Designing a minibinder against a bacterial DUF218 protein

The target is a bacterial protein containing a DUF218 domain. Its site is a largely helical surface, with hydrophobic side chains flanked by arginines.

Target sequence: MVLGNTVAPDGKPSPRLAARLDRAYDCYAAARCRVLFVSGGVDPAGHDEAAVMRDYLIARGVPADRVVADSLGNDSWATARHASAYMREHGYASATAITQYFHVPRTMLALRRHGVQQVGGASPRYAEARDLYSILRELPAIAWYALRPL

The starting binder has 94 residues and presents a sheet and a helix to this site.

Starting sequence: DDDDDKEEMEMYWKVPLSNGLSVRIEIYEDKDDGSRKLVLYVRRNGKRLLKVEMTPDGFEIEPSDDDDFPFSKDALAQFKNQMKMALEMIRKEQ

In silico complex, binder last:
């Protein structure tokens, strides 16, 4: 599962989004992921983030029937709801959340709260400098996702 | 007659981060009334920097008393206010 982000003004994935998609491709190419679920919303410029992500993975060589696009993933909670519903319908038992490094805990929690029992996390390789304060800022959101109603 | 007597949604996840940081998340569920407890740990190089416990009734924040504690008093105050807001949202949704 790959969470979307802002698409560049030219309709291409931002460097951060491309790094997530490359990490997802690596999972697929290593046979650790069988389906890539890509999820996002529509940005202010009108770009469908999920469609951009899907086209990127197909261009990398992922078969079109192995990429599922969710254009209604406006936040990680909604993405988790839609991904879990897809997994139930198609008999998948495990998911790996691929998003920004400090968003991985919140996203995994959202999947667990929606009934996905086997949840892993992955993020792009990266050297972000502000990880400590980013983690502190995530803790209230983690608490909200842990305790909010479904 | 301990943890085995309760239905626990034990989710723990440890994220190694840059600069020796890690986060651990634990979620527990009380089998008797279905209430949930969240425990969060932030560590650096094996040393606990922060522990947070939260239930629907409230939360506790345990910063380390280490001299090299990395969060300013202002950052902790903002964090505490955000935790209060999250708790209020949780209570309103119930």
């Amino acid at each position: 599962m790959v969470l979307g982000n802002t698409v560049a003004p030219d309709g291409k994935p931002s460097p951060r989004l491309a790094a997530r998609l490359d990490r997802a491709y690596d999972c697929y190419a290593a046979a650790r992921c069988r389906v890539l679920f890509v999820s996002g919303g529509v940005d202010p410029a009108g770009h469908d983030e999920a469609a951009v992500m899907r086209d990127y993975l197909i261009a990398r060589g992922v078969p079109a029937d192995r990429v599922v696009a969710d254009s209604l993933g406006n936040d990680s909670w909604a993405t988790a709801r839609h991904a879990s519903a897809y997994m139930r319908e198609h008999g998948y038992a495990s998911a790996t959340a691929i998003t920004q490094y400090f968003h991985v805990p919140r996203t995994m929690l959202a999947l667990r709260r929606h009934g996905v029992q086997q949840v892993g996390g992955a993020s792009p390789r990266y050297a972000e400098a502000r990880d400590l304060y980013s983690i502190l800022r995530e803790l209230p959101a983690i608490a909200w996702y842990a305790l909010r109603p479904l | 007659d301990d943890d085995d007597d309760k239905e626990e949604m034990e989710m723990y996840w440890k994220v190694p981060l840059s600069n020796g940081l890690s986060v651990r998340i634990e979620i527990y569920e009380d089998k008797d009334d279905g209430s949930r407890k969240l425990v969060l740990y932030v560590r650096r190089n094996g040393k606990r920097l922060l522990k947070v416990e939260m239930t629907p009734d409230g939360f506790e924040i345990e910063p380390s008393d280490d001299d090299d504690f990395p969060f300013s008093k202002d950052a902790l105050a903002q964090f505490k206010n955000q935790m209060k807001m999250a708790l209020e949202m949780i209570r309103k949704e119930q």

Every structure and binding outcome here is computed, not measured. Each variant is compared with the parent sequence, the best design up to that point. Swapped residues belong to the binder, and the residues they touch belong to the target.

The first swap is L to V at position 17, in a loop where the leucine rests against Y101 and I135. This variant is a keeper, predicted to bind better, and becomes the parent sequence. The valine has no lasting contact, but binder M9 now reaches R112 and R113, and binder V42 meets I135. The shorter side chain may let the sheet settle differently.

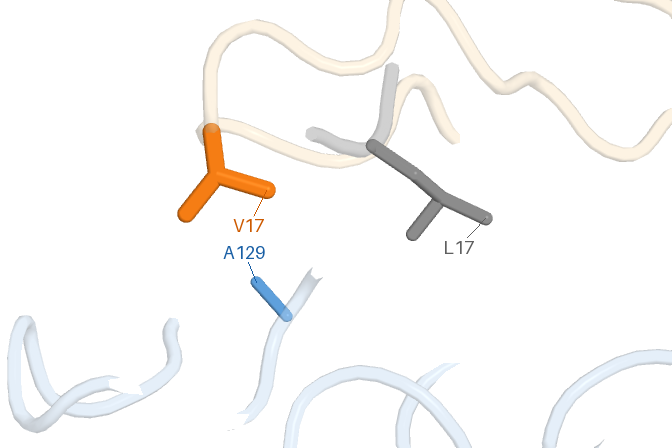
L to V at position 17 near target A129, with the old side chain gray, the new one orange and the target blue. Dashes in these pictures mark polar contacts in a single prediction; some don't hold up in repeat predictions, and the text doesn't count them.

One variant pairs R to N at position 36 with I to T at position 90. R36 touches L147 and sits near the like charge of R113, while I90 lies against W144 and L147. Predicted binding is much lower. N36 only grazes L147, and T90 keeps both partners. A hydroxyl may suit that greasy patch poorly, though either swap could be responsible.

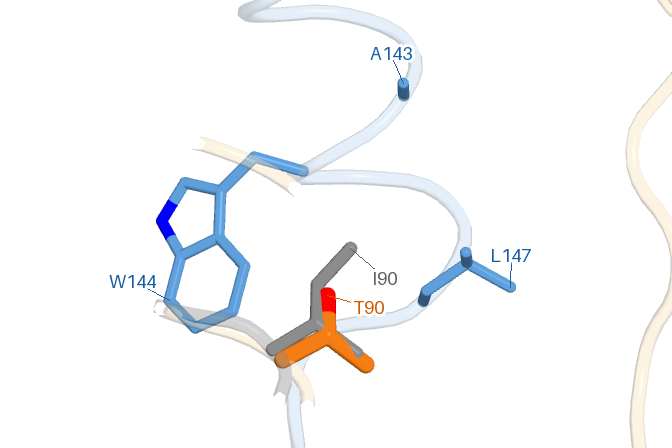
I to T at position 90, with target A143, W144 and L147.

S to D at position 18 changes a loop residue with no lasting target contact. The result is a tighter predicted binder, and the swap is carried forward. The aspartate also stays clear of the target, so the contacts do not explain the gain.

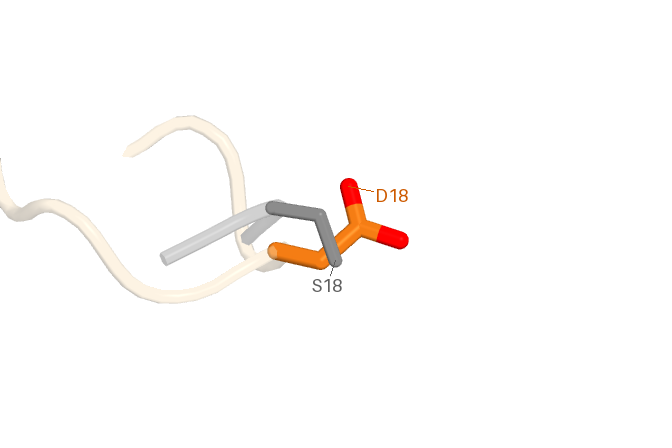
S to D at position 18, with no target residue close enough to draw.

On the binder's helix, F to L at position 79 comes with I to V at position 90. F79 covers L136, L139 and P140, and I90 meets W144 and L147. The model points to a gain in affinity, and both swaps join the parent sequence. The smaller residues keep those partners, while binder W13 gains a hydrogen bond to the Y101 backbone and contact with A122. Less bulk may allow a closer fit, but neither swap can be credited alone.

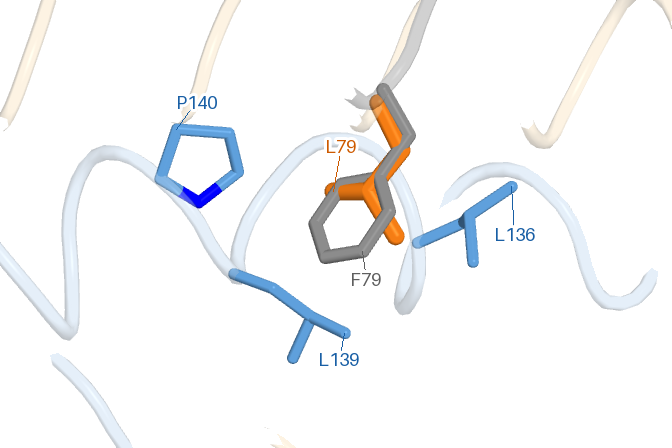
F to L at position 79, with target L136, L139 and P140.

N to H at position 19 accompanies R to Y at position 44. N19 brushes Y101 and L132, and R44 leans on L132. The pair makes no real difference to predicted binding and is not kept. H19 has no lasting contact, while Y44 touches L132 and R130 and hydrogen bonds to the latter. An added hydrogen bond need not bring a net gain.

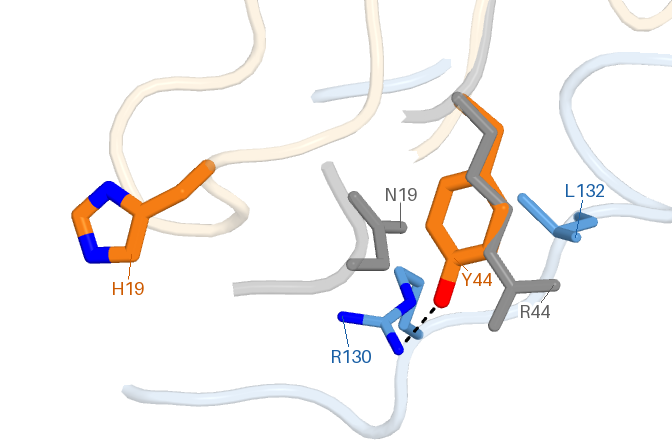
N to H at position 19 and R to Y at position 44, with target R130 and L132.

L to F at position 40 alters a strand residue lying against L139 and I142. Per the model, this probably impairs recognition of the target. The ring keeps both partners, but binder V42 loses L139 and binder P70 loses its backbone hydrogen bond to Y133. The extra bulk may displace neighboring contacts.

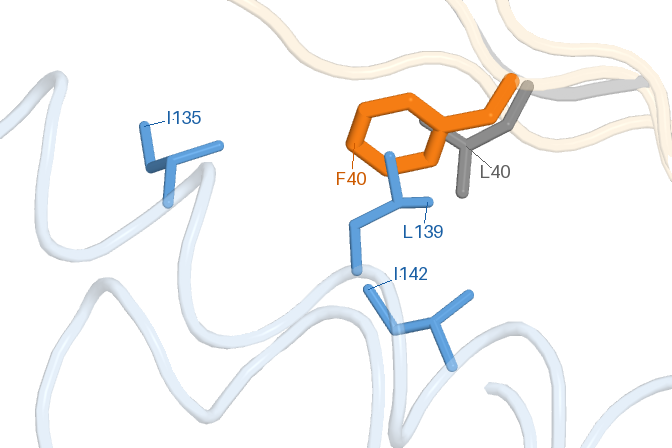
L to F at position 40, with target I135, L139 and I142.

I to R at position 25 is combined with A to G at position 75. I25 touches I142, and A75 touches Y133. This variant is dropped, as it is predicted to bind far worse. The model cannot place it reliably on the target. Arginine may bring charge into a nonpolar contact, and glycine may loosen the helix; their effects are not separated.

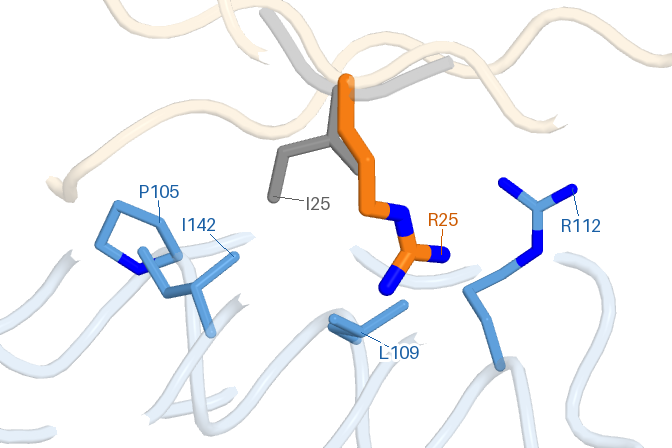
I to R at position 25, overlaid on the parent's pose, with target P105, L109, R112 and I142.

Another variant carries L to M at position 50 and L to K at position 79. L50 skims L136 and L139, while L79 sits against both and P140. Predicted binding is sharply lower, with no dependable arrangement of the complex. Burying lysine's charge is the likelier problem, although the methionine is not tested alone.

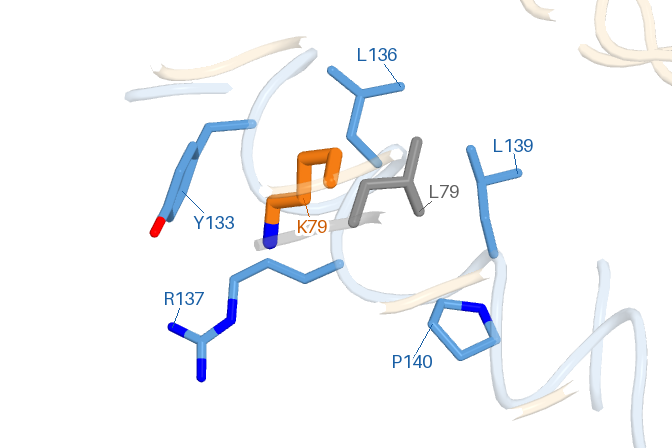
L to K at position 79, with target Y133, L136, R137, L139 and P140.

P to N at position 16 replaces a loop residue that just reaches S123. The result is a much looser predicted binder. N16 has no lasting contact, binder M9 loses R112 and R113, and binder V23 loses P105. Proline's rigidity may help hold the adjoining strands in place.

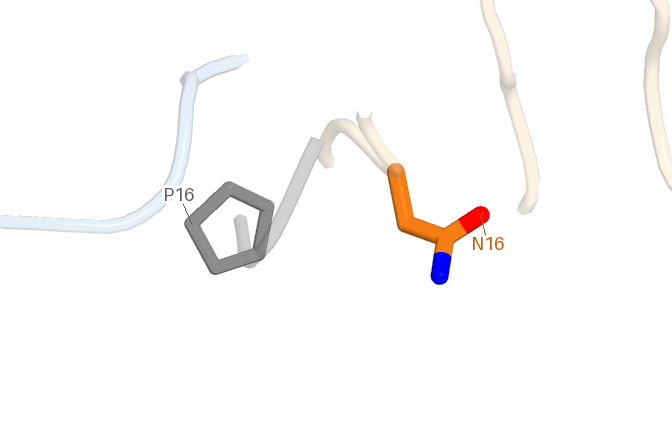
P to N at position 16, with no target residue close enough to draw.

L to N at position 79 is a single swap at the contact with L136, L139 and P140. The prediction is a large loss in affinity, and no trustworthy bound structure emerges. Asparagine is uncharged but polar, so together with the lysine variant this suggests that the patch needs a hydrophobic partner.

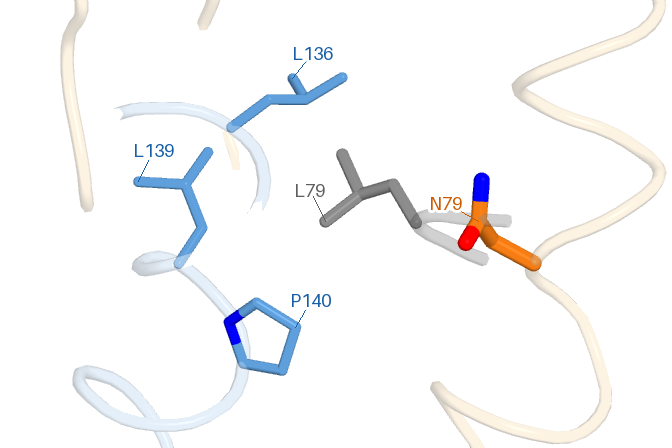
L to N at position 79, overlaid on the parent's pose, with target L136, L139 and P140.

W to K at position 13 comes with A to W at position 75. W13 hydrogen bonds to the Y101 backbone and touches V104, P105, M108, G121 and A122, while A75 meets Y133. The pair is a major loss for modeled binding. K13 keeps the hydrogen bond but touches only Y101 and V104. W75 leaves Y133 for L132, I135 and L136, and hydrogen bonds to the L132 backbone. Lysine probably cannot replace the ring's broad surface, though added bulk at 75 may also hurt.

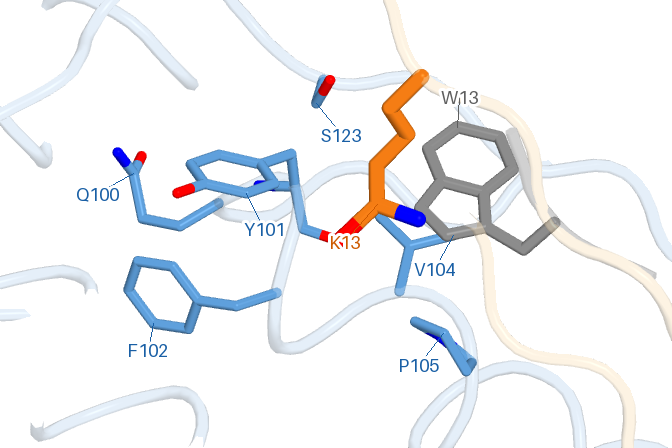
W to K at position 13, with target Q100, Y101, F102, V104, P105 and S123.

L to R at position 50 is paired with A to D at position 86. L50 lightly contacts L136 and L139, and A86 sits against P140. Per the model, this severely impairs recognition, leaving the binder's placement uncertain. Both swaps put charge beside nonpolar surface, so either could account for the loss.

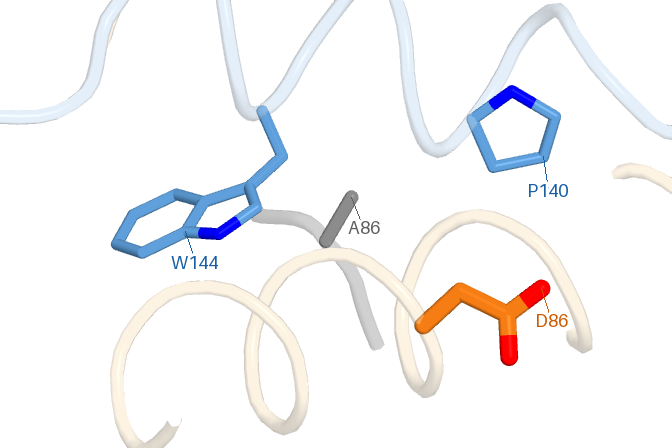
A to D at position 86, overlaid on the parent's pose, with target P140 and W144.

M to L at position 9 accompanies M to R at position 89. M9 spans L109, R112 and R113, and M89 touches W144. There is no clear gain or loss in predicted binding, so the parent sequence stands. L9 keeps L109 and R112 but loses R113, and R89 stays on W144. Both apparently preserve enough of the original packing.

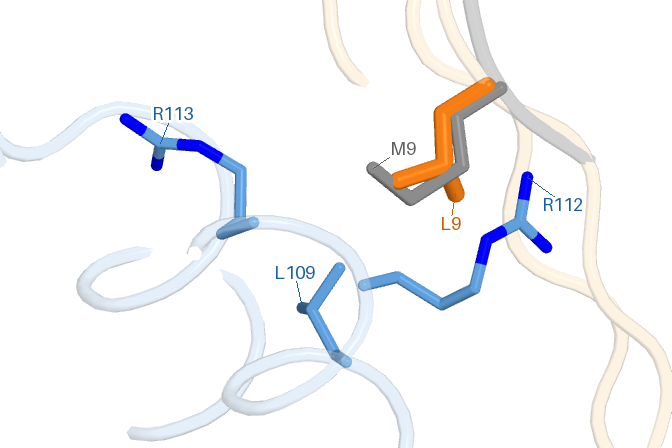
M to L at position 9, with target L109, R112 and R113.

M to V at position 89 changes the same helix residue beside W144. Predicted binding is steady, and the swap is not kept. V89 retains W144. Binder E93 adds a hydrogen bond to W144 and a salt bridge to R148, and binder Q94 bonds to the L147 backbone. These polar contacts may be too exposed to water to add much.

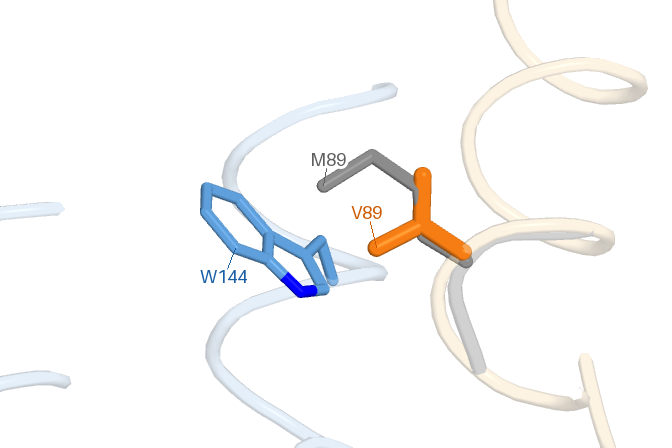
M to V at position 89, with target W144.

M to H at position 11 comes with F to W at position 71. M11 lies across P105, M108 and L109, and F71 across L132, Y133 and L136. The result is a far looser predicted binder. H11 loses L109, W71 loses Y133, and the hydrogen bonds from binder E10 to R112 and binder W13 to Y101 disappear. Histidine's polarity, tryptophan's size or both may unsettle the fit.

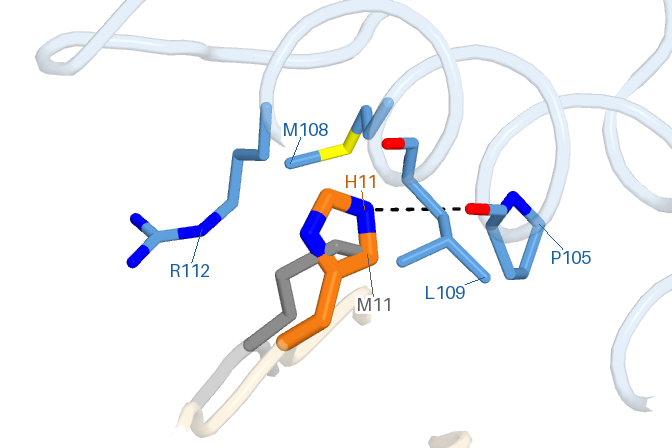
M to H at position 11, with target P105, M108, L109 and R112.

L to Y at position 38 alters a strand residue facing A143 and A146. The model indicates a loss in affinity. Y38 hydrogen bonds to the A146 backbone and touches A146 and L147, but leaves A143. Binder M11 also loses P105, and binder W13 loses M108. As at position 40, a ring may shift the sheet at a cost elsewhere.

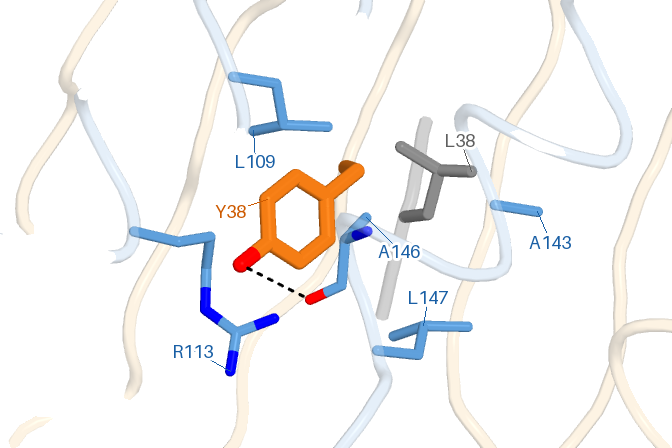
L to Y at position 38, with target L109, R113, A143, A146 and L147.

M to R at position 89 is also tried alone, replacing the methionine against W144. It is a non-event for predicted binding and is not kept. R89 holds the contact. Since methionine, valine and arginine fare alike, this position seems tolerant, and the earlier leucine at position 9 is probably near neutral too.

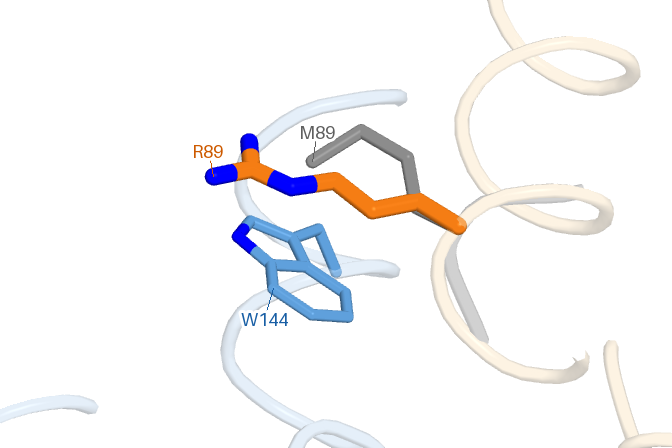
M to R at position 89, with target W144.

The best design overall carries L to V at position 17, S to D at position 18, F to L at position 79 and I to V at position 90. It is predicted to bind far better than the start, with a confidently modeled interface.

Final sequence: DDDDDKEEMEMYWKVPVDNGLSVRIEIYEDKDDGSRKLVLYVRRNGKRLLKVEMTPDGFEIEPSDDDDFPFSKDALAQLKNQMKMALEMVRKEQ

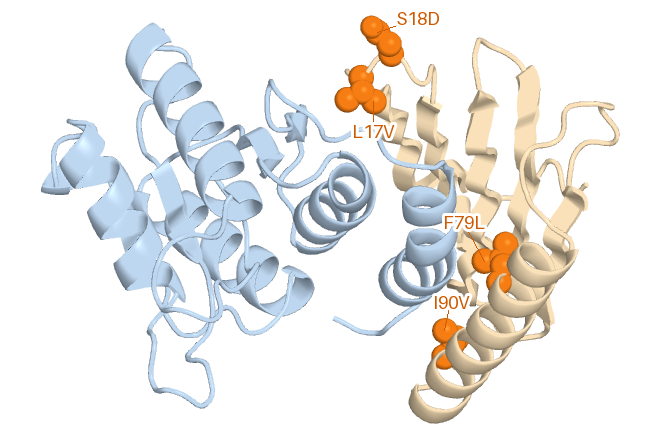
The final complex, with the target pale blue, the binder pale orange and the changed side chains as orange spheres.

The predictions favor a broad, closely fitted hydrophobic face. On the binder's helix, that means leucine at 79 against target L136, L139 and P140, with polar or charged replacements avoided. The favored design also has alanines at 75 and 86, and valine at 90 against target W144 and L147. On the sheet, leucines at 38 and 40 fare better than aromatic rings along the target stretch from L139 to A146.

Binder M11 and W13 cover the target around P105 and M108, binder I25 meets target I142, and binder F71 covers target L132, Y133 and L136. All seem worth keeping, although each is changed only in a pair. In the binder's loop, the model prefers proline at 16, valine at 17 and aspartate at 18, despite little direct contact. Position 89 tolerates variety, even charge. Elsewhere, the predictions argue against putting charge on the nonpolar face or giving up good packing for an extra hydrogen bond.